Q: The target is cystatin C from Xyrichtys novacula: MKIVLMLLTAVFSVGSERLVGGFTEISVDDAGALKALDIAVQEHNERSNNMYISGVREVRKVEVQVVEGILYKIHVIMGNTPCRKTSALKQCTVHGDSELTRPYECTFRVWQRPWLGETQVWEKCP

The starting nanobody, numbered sequentially along its chain, is: QVQLQESGGGLVQAGGSLRLSCAKSGRDFNILTMGWFRQAPGKEREFVAAIIIRLILANYADSVKGRFTILRDKGMNTAYLQMNSLEPEDTAVYYCAAAPGRIKSPSDVDFWGQGTQVTVSS

Folding the sequences together gives this model.
Amino acid sequence: MKIVLMLLTAVFSVGSERLVGGFTEISVDDAGALKALDIAVQEHNERSNNMYISGVREVRKVEVQVVEGILYKIHVIMGNTPCRKTSALKQCTVHGDSELTRPYECTFRVWQRPWLGETQVWEKCP
Amino acid sequence: QVQLQESGGGLVQAGGSLRLSCAKSGRDFNILTMGWFRQAPGKEREFVAAIIIRLILANYADSVKGRFTILRDKGMNTAYLQMNSLEPEDTAVYYCAAAPGRIKSPSDVDFWGQGTQVTVSS
Repeated sequence: MKIVLMLLTAVFSVGSERLVGGFTEISVDDAGALKALDIAVQEHNERSNNMYISGVREVRKVEVQVVEGILYKIHVIMGNTPCRKTSALKQCTVHGDSELTRPYECTFRVWQRPWLGETQVWEKCP
Repeated sequence: QVQLQESGGGLVQAGGSLRLSCAKSGRDFNILTMGWFRQAPGKEREFVAAIIIRLILANYADSVKGRFTILRDKGMNTAYLQMNSLEPEDTAVYYCAAAPGRIKSPSDVDFWGQGTQVTVSS
């Protein structure tokens, strides 16, 4: 009886893990992930009440999962540029990404279904 | 389809400053990154600086960090390289580069400019 119960527990646990699917860590330099991050940051700047454009100070981690498409989970440190959102100036000066001010953590989730031409973005920021 | 045109090179005394410009023409939604490489006589083309334009995420070669600043315009079709505290060792042909992803080496580059000469006299 104990052997049969142990086998059922192991099989159930393995089956459950296979059904959930998980994130796999990939390079922070991944071109697909950086394109996804670009979309997410554009939406972040459009939605925020900040007078200044935020940039990416650091990409800390990139994770990916296949769930009826490609789901990126991108962990970044953001910061403020000196560039006002309403500025008519042609350029903004950024002295390296480590000098972006008032750093804050964000996690972006970007779900892409290329065969539908669809992209959905969620953010978790302060 | 994508074309890169450098300008702003020239002769400058050591300790001086120059600003290089690179204008990107042609439409390609996949080009996210612009950057600069340089090649001194008898040496391999080496990385200088790059920026993922819309993310404002820049990286620099150690030899230029603190002296050079990569900038972009609001229209995202022009990248600049502000070069301060120039040294004779900075003498090279400077090439604009463009790619869909991060640029760290020549193999990352999809499009090259024709180059602009920078000469730093002692």

A: The structures and binding outcomes here are all a computer model's predictions, not measurements.

Q: What does the binder mutation A58T do?

A: A58, in CDR2, only grazes target D97. The design scores above the start and becomes the parent sequence. T58 merely brushes target G96 and D97, but binder R72 gains a backbone hydrogen bond to target V94, so the benefit may be indirect.

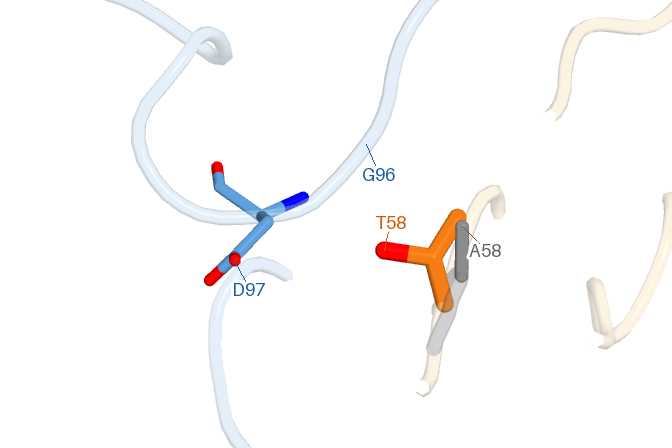
A58T beside target G96 and D97, with the old side chain gray, the new one orange and target residues blue. Dashes in these pictures mark polar contacts in a single prediction; a bond that most other predictions lack is treated as absent in the text.

Q: What about R54Y+L55N in CDR2?

A: R54 forms a salt bridge with target D38, while L55 nestles against target L37, D38, V41 and V56. This design scores far below the parent sequence. No reliable binding arrangement emerges; losing a charge pair and a hydrophobic anchor together is a plausible cause.

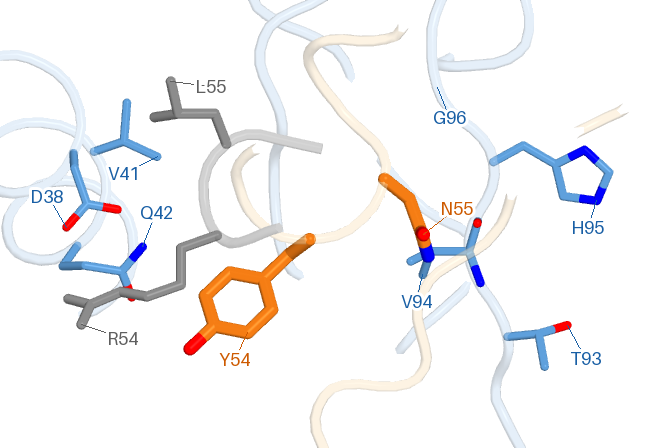
R54Y+L55N overlaid on the earlier pose, near target D38, V41 and Q42.

Q: And I56F+T58D?

A: I56, in CDR2, touches target G55 and V94; T58 skims G96 and D97. The pair scores above the parent sequence and is carried forward. F56 additionally reaches target I53, T81 and C92, and D58 hydrogen-bonds to target H95. The broader ring, the polar bond or both could be responsible.

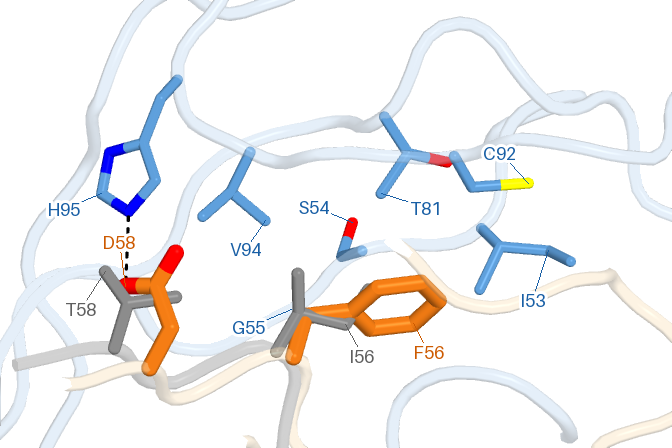
I56F+T58D with target I53, G55, T81, C92, V94 and H95.

Q: What happens with D58R?

A: D58 has that hydrogen bond to target H95. Reversing its charge scores below the parent sequence. Arginine gains a salt bridge to target D97 and a hydrogen bond to V94's backbone, but binder F56 and R72 lose contacts with target C92. The new bonds apparently fail to repay those displaced.

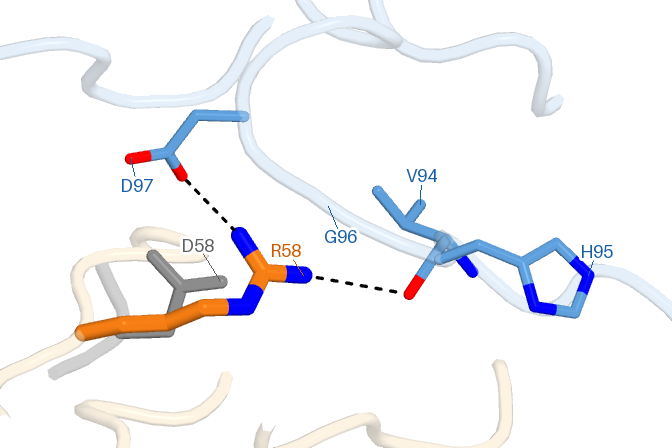
D58R with target V94, H95, G96 and D97.

Q: How does R102T fare in CDR3?

A: R102 rests against target D29 in a salt bridge. Threonine scores below the parent sequence. Short and neutral, it hardly reaches target D29 or L34, suggesting that the charge pair matters.

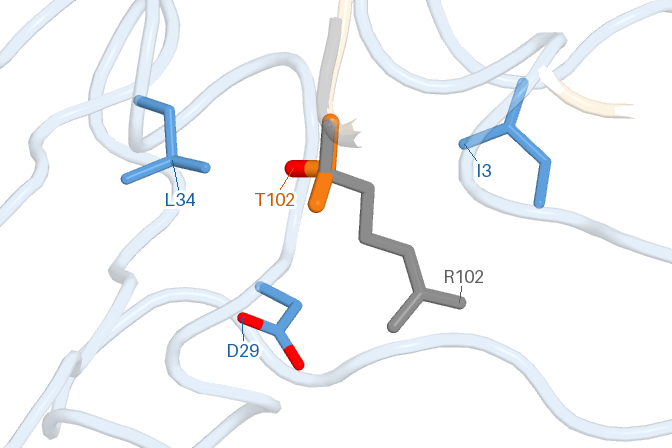
R102T near target D29 and L34.

Q: And L55M?

A: L55 sits among target L37, D38, V41 and V56, with a backbone hydrogen bond to V56. The design scores about level with the parent sequence, so leucine stays. Methionine keeps those contacts and adds target L34; another hydrophobic side chain of similar size seems to fit.

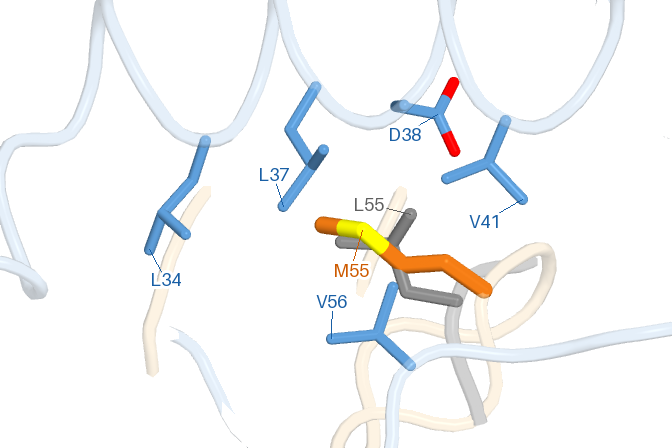
L55M among target L34, L37, D38, V41 and V56.

Q: What does I52V do?

A: I52, in CDR2, leans on target L34. Valine scores above the parent sequence and is kept. It still touches L34, which binder L32 and R102 now reach too. Trimming a methyl group may let these neighbors close around the target leucine, although some framework contacts disappear.

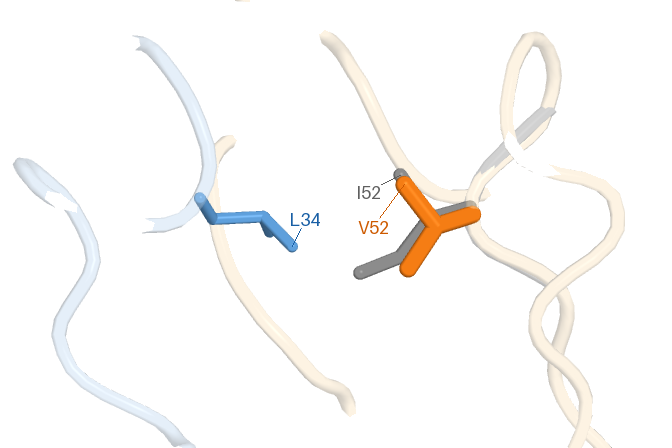
I52V beside target L34.

Q: What about R102S?

A: R102 now touches target L34 as well as pairing with D29. This mutation scores below the parent sequence. Serine hydrogen-bonds to D29, but that probably cannot replace arginine's charge and reach.

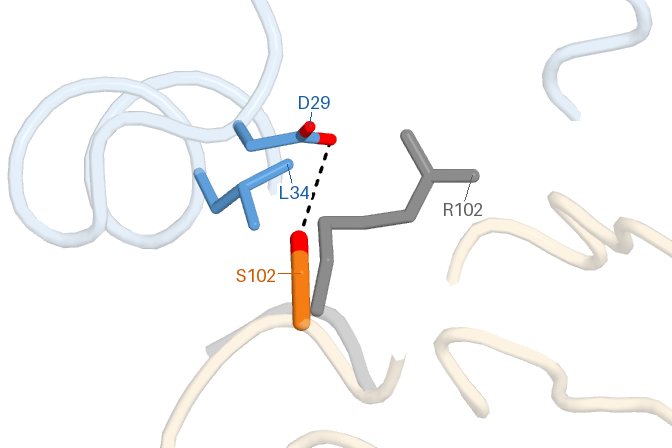
R102S with target D29 and L34.

Q: How does L32N+D58V do?

A: L32, in CDR1, lies against target L34 and K35, and D58 bonds to target H95. Together the mutations score below the parent sequence. N32 only grazes K35, while V58 trades the hydrogen bond for contact with target V94 and G96. Either loss could explain the result.

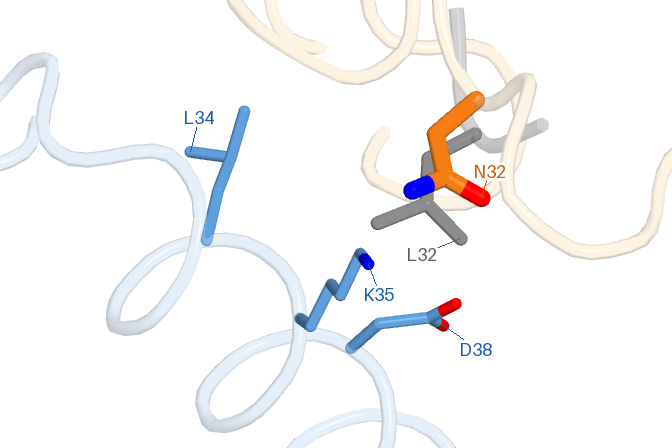
L32N near target L34, K35 and D38.

Q: And L55N+L57F?

A: L55 covers the target patch around L37 and V41, and its CDR2 neighbor L57 touches target V56. The result scores far below the parent sequence. N55 keeps the backbone bond but loses target L37 and D38, while F57 spreads onto target L34 and V59. Binder L32 and V52 lose L34. A polar group on a greasy patch, crowding by the ring or both may be to blame.

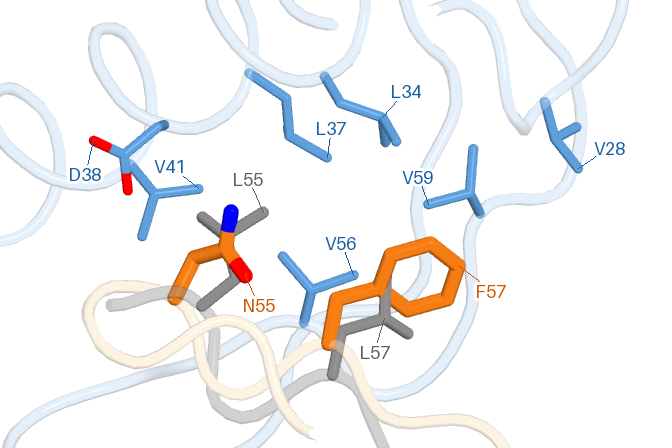
L55N+L57F with target L34, L37, D38, V41, V56 and V59.

Q: What comes of F56G+R102S?

A: F56 spans target I53, G55, T81, C92 and V94; R102 engages target D29 and L34. This combination scores far below the parent sequence, and its placement on the target is uncertain. R102S alone costs less, so removing the ring probably adds to the damage, perhaps also by loosening the loop.

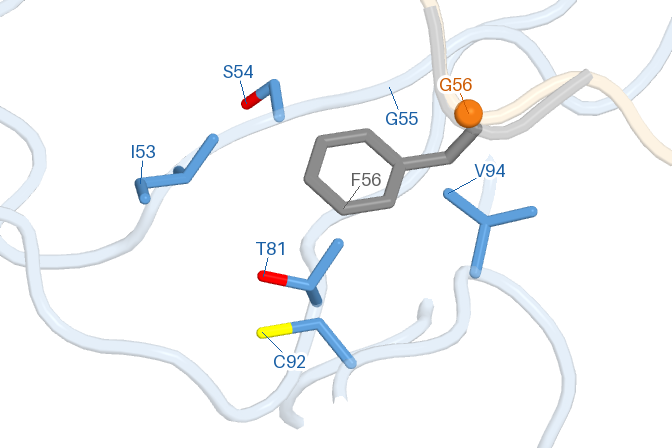
F56G overlaid on the earlier pose, with target I53, G55, T81, C92 and V94.

Q: What about R54K?

A: R54 touches target Q42 and forms a salt bridge with D38. Lysine scores below the parent sequence. It still touches D38 but loses the bridge and Q42, so arginine's longer reach and branched tip seem to matter beyond charge.

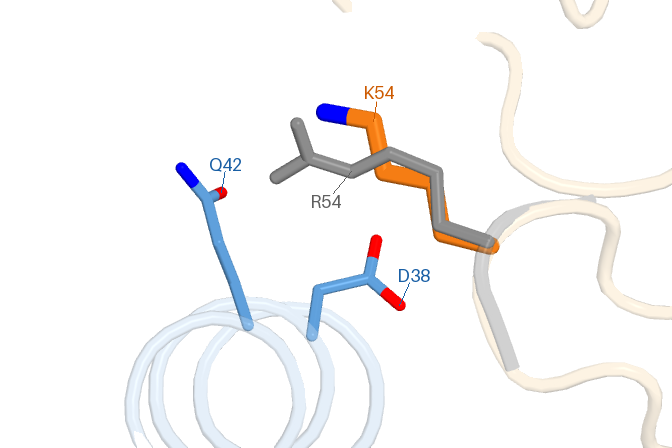
R54K with target D38 and Q42.

Q: And L32K+D58V?

A: L32 contacts target L34 and K35, and D58 bonds to target H95. The design scores below the parent sequence. K32 gains a salt bridge to target D38 but leaves L34, and V58 makes no lasting contact. Both designs that change binder position 32 include D58V, so the effects cannot be separated.

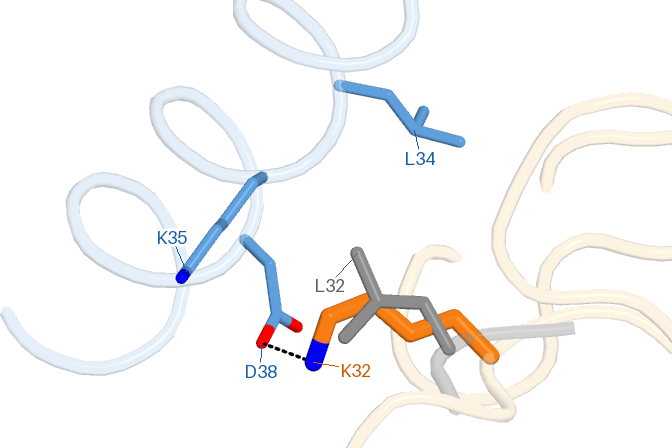
L32K with target L34, K35 and D38.

Q: What does L55Q do?

A: L55 lies against target L37, D38, V41 and V56. Glutamine scores below the parent sequence. It hydrogen-bonds to target D38 and the backbone of L34, but loses V41. Since methionine is tolerated, this patch appears to prefer hydrophobic cover to extra polar bonds.

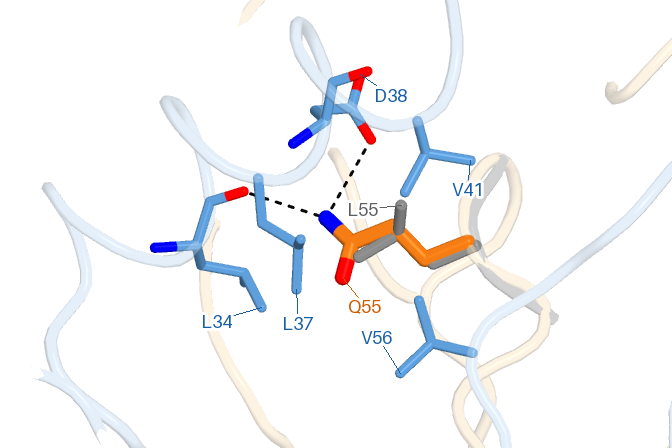
L55Q among target L34, L37, D38, V41 and V56.

Q: How about T33Q+R102K?

A: T33, in CDR1, scarcely meets target L34, while R102 touches it and pairs with D29. These mutations score far below the parent sequence. Q33 remains marginal and K102 loses the salt bridge. Lysine may be a poor substitute for arginine here, but the change at binder position 33 could also contribute.

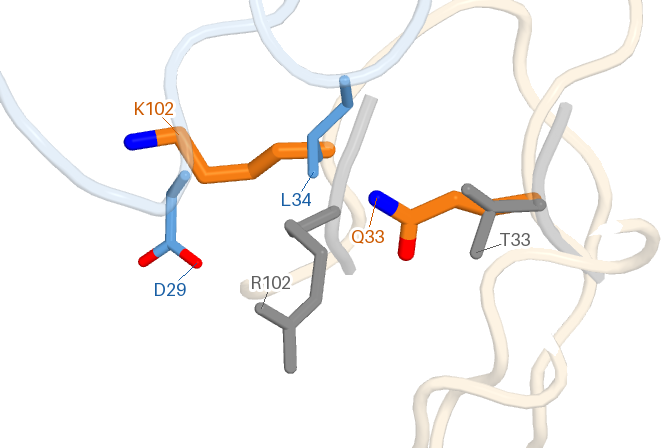
T33Q+R102K near target D29 and L34.

Q: What happens with K104E?

A: K104, in CDR3, also forms a salt bridge with target D29. Glutamate scores far below the parent sequence. It puts a negative charge beside that aspartate, probably turning attraction into repulsion.

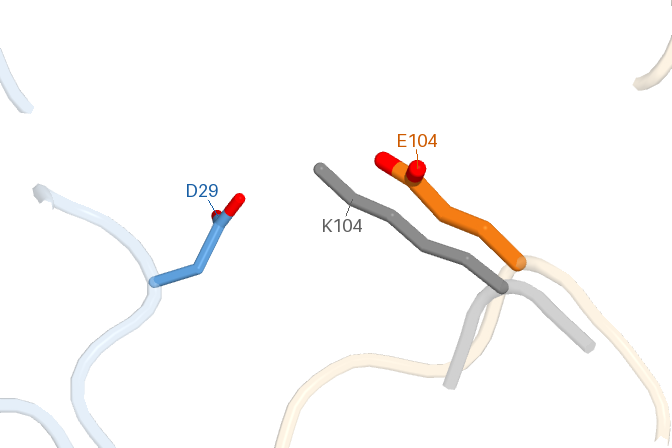
K104E beside target D29.

Q: And L57P?

A: L57 rests on target V56. With proline, the design scores far below the parent sequence and has no dependable predicted pose. Proline restricts the backbone and lacks an amide hydrogen, so it may distort the stretch where binder L55 bonds to target V56.

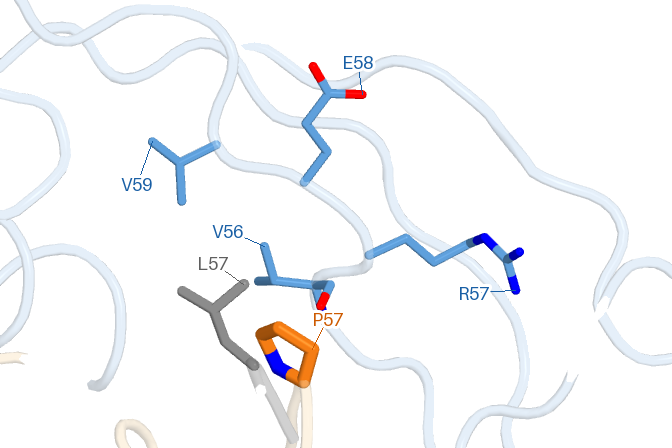
L57P near target V56, R57, E58 and V59.

Q: What does T33I do?

A: T33 makes only glancing contact with target L34. Isoleucine scores far below the parent sequence. Its own contact is equally faint and does not explain the drop. Binder L32 and R102 lose L34, hinting that threonine helps position the loops.

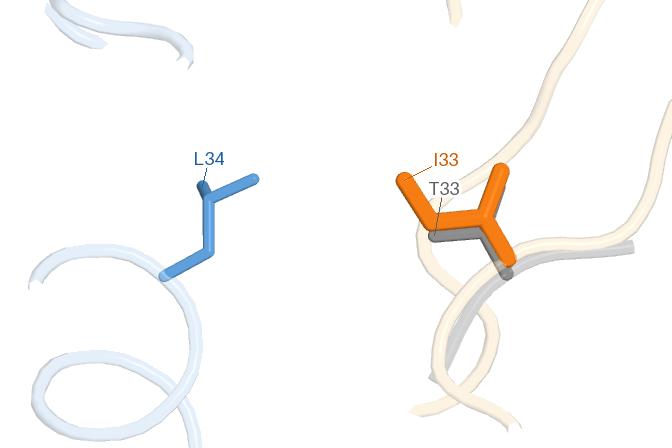
T33I beside target L34.

Q: Which design is best overall?

A: The one carrying I52V+I56F+A58D, with position 58 reached by way of threonine. It scores far above the start, though its predicted interface is only moderately confident.

Its sequence is: QVQLQESGGGLVQAGGSLRLSCAKSGRDFNILTMGWFRQAPGKEREFVAAIVIRLFLDNYADSVKGRFTILRDKGMNTAYLQMNSLEPEDTAVYYCAAAPGRIKSPSDVDFWGQGTQVTVSS

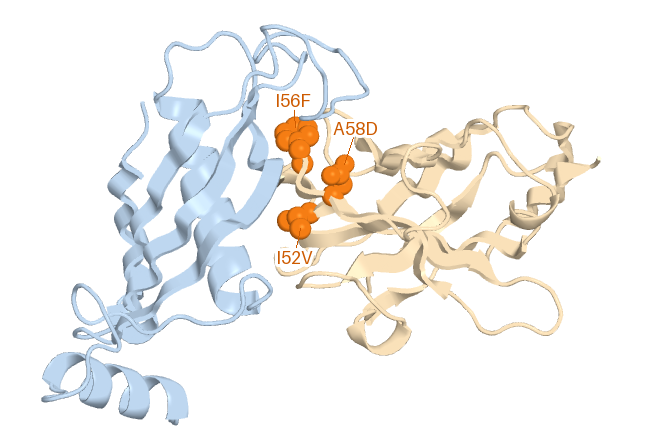
The whole final complex, with the target pale blue, the binder pale orange and side chains that differ from the start as orange spheres.

Q: What does this target want from a binder?

A: The predictions favor a hydrophobic center in CDR2: leucine or methionine at 55 against target L37, V41 and V56, leucine at 57 beside it, and phenylalanine at 56 reaching target I53, T81, C92 and V94. Around target L34, they favor a small valine at binder 52, with L32 and T33 retained.

Around that center, they favor arginine at binder 54 for target D38, and R102 and K104 for target D29. Aspartate at binder 58 appears to suit target H95, though its gain is never separated from that of F56.

They disfavor polar residues at binder 55, glycine at 56, proline at 57, isoleucine at 33, lysine at 54, arginine at 58, short side chains at 102 and negative charge at 104. An added hydrogen bond or salt bridge is no assurance of better predicted binding when existing contacts are lost.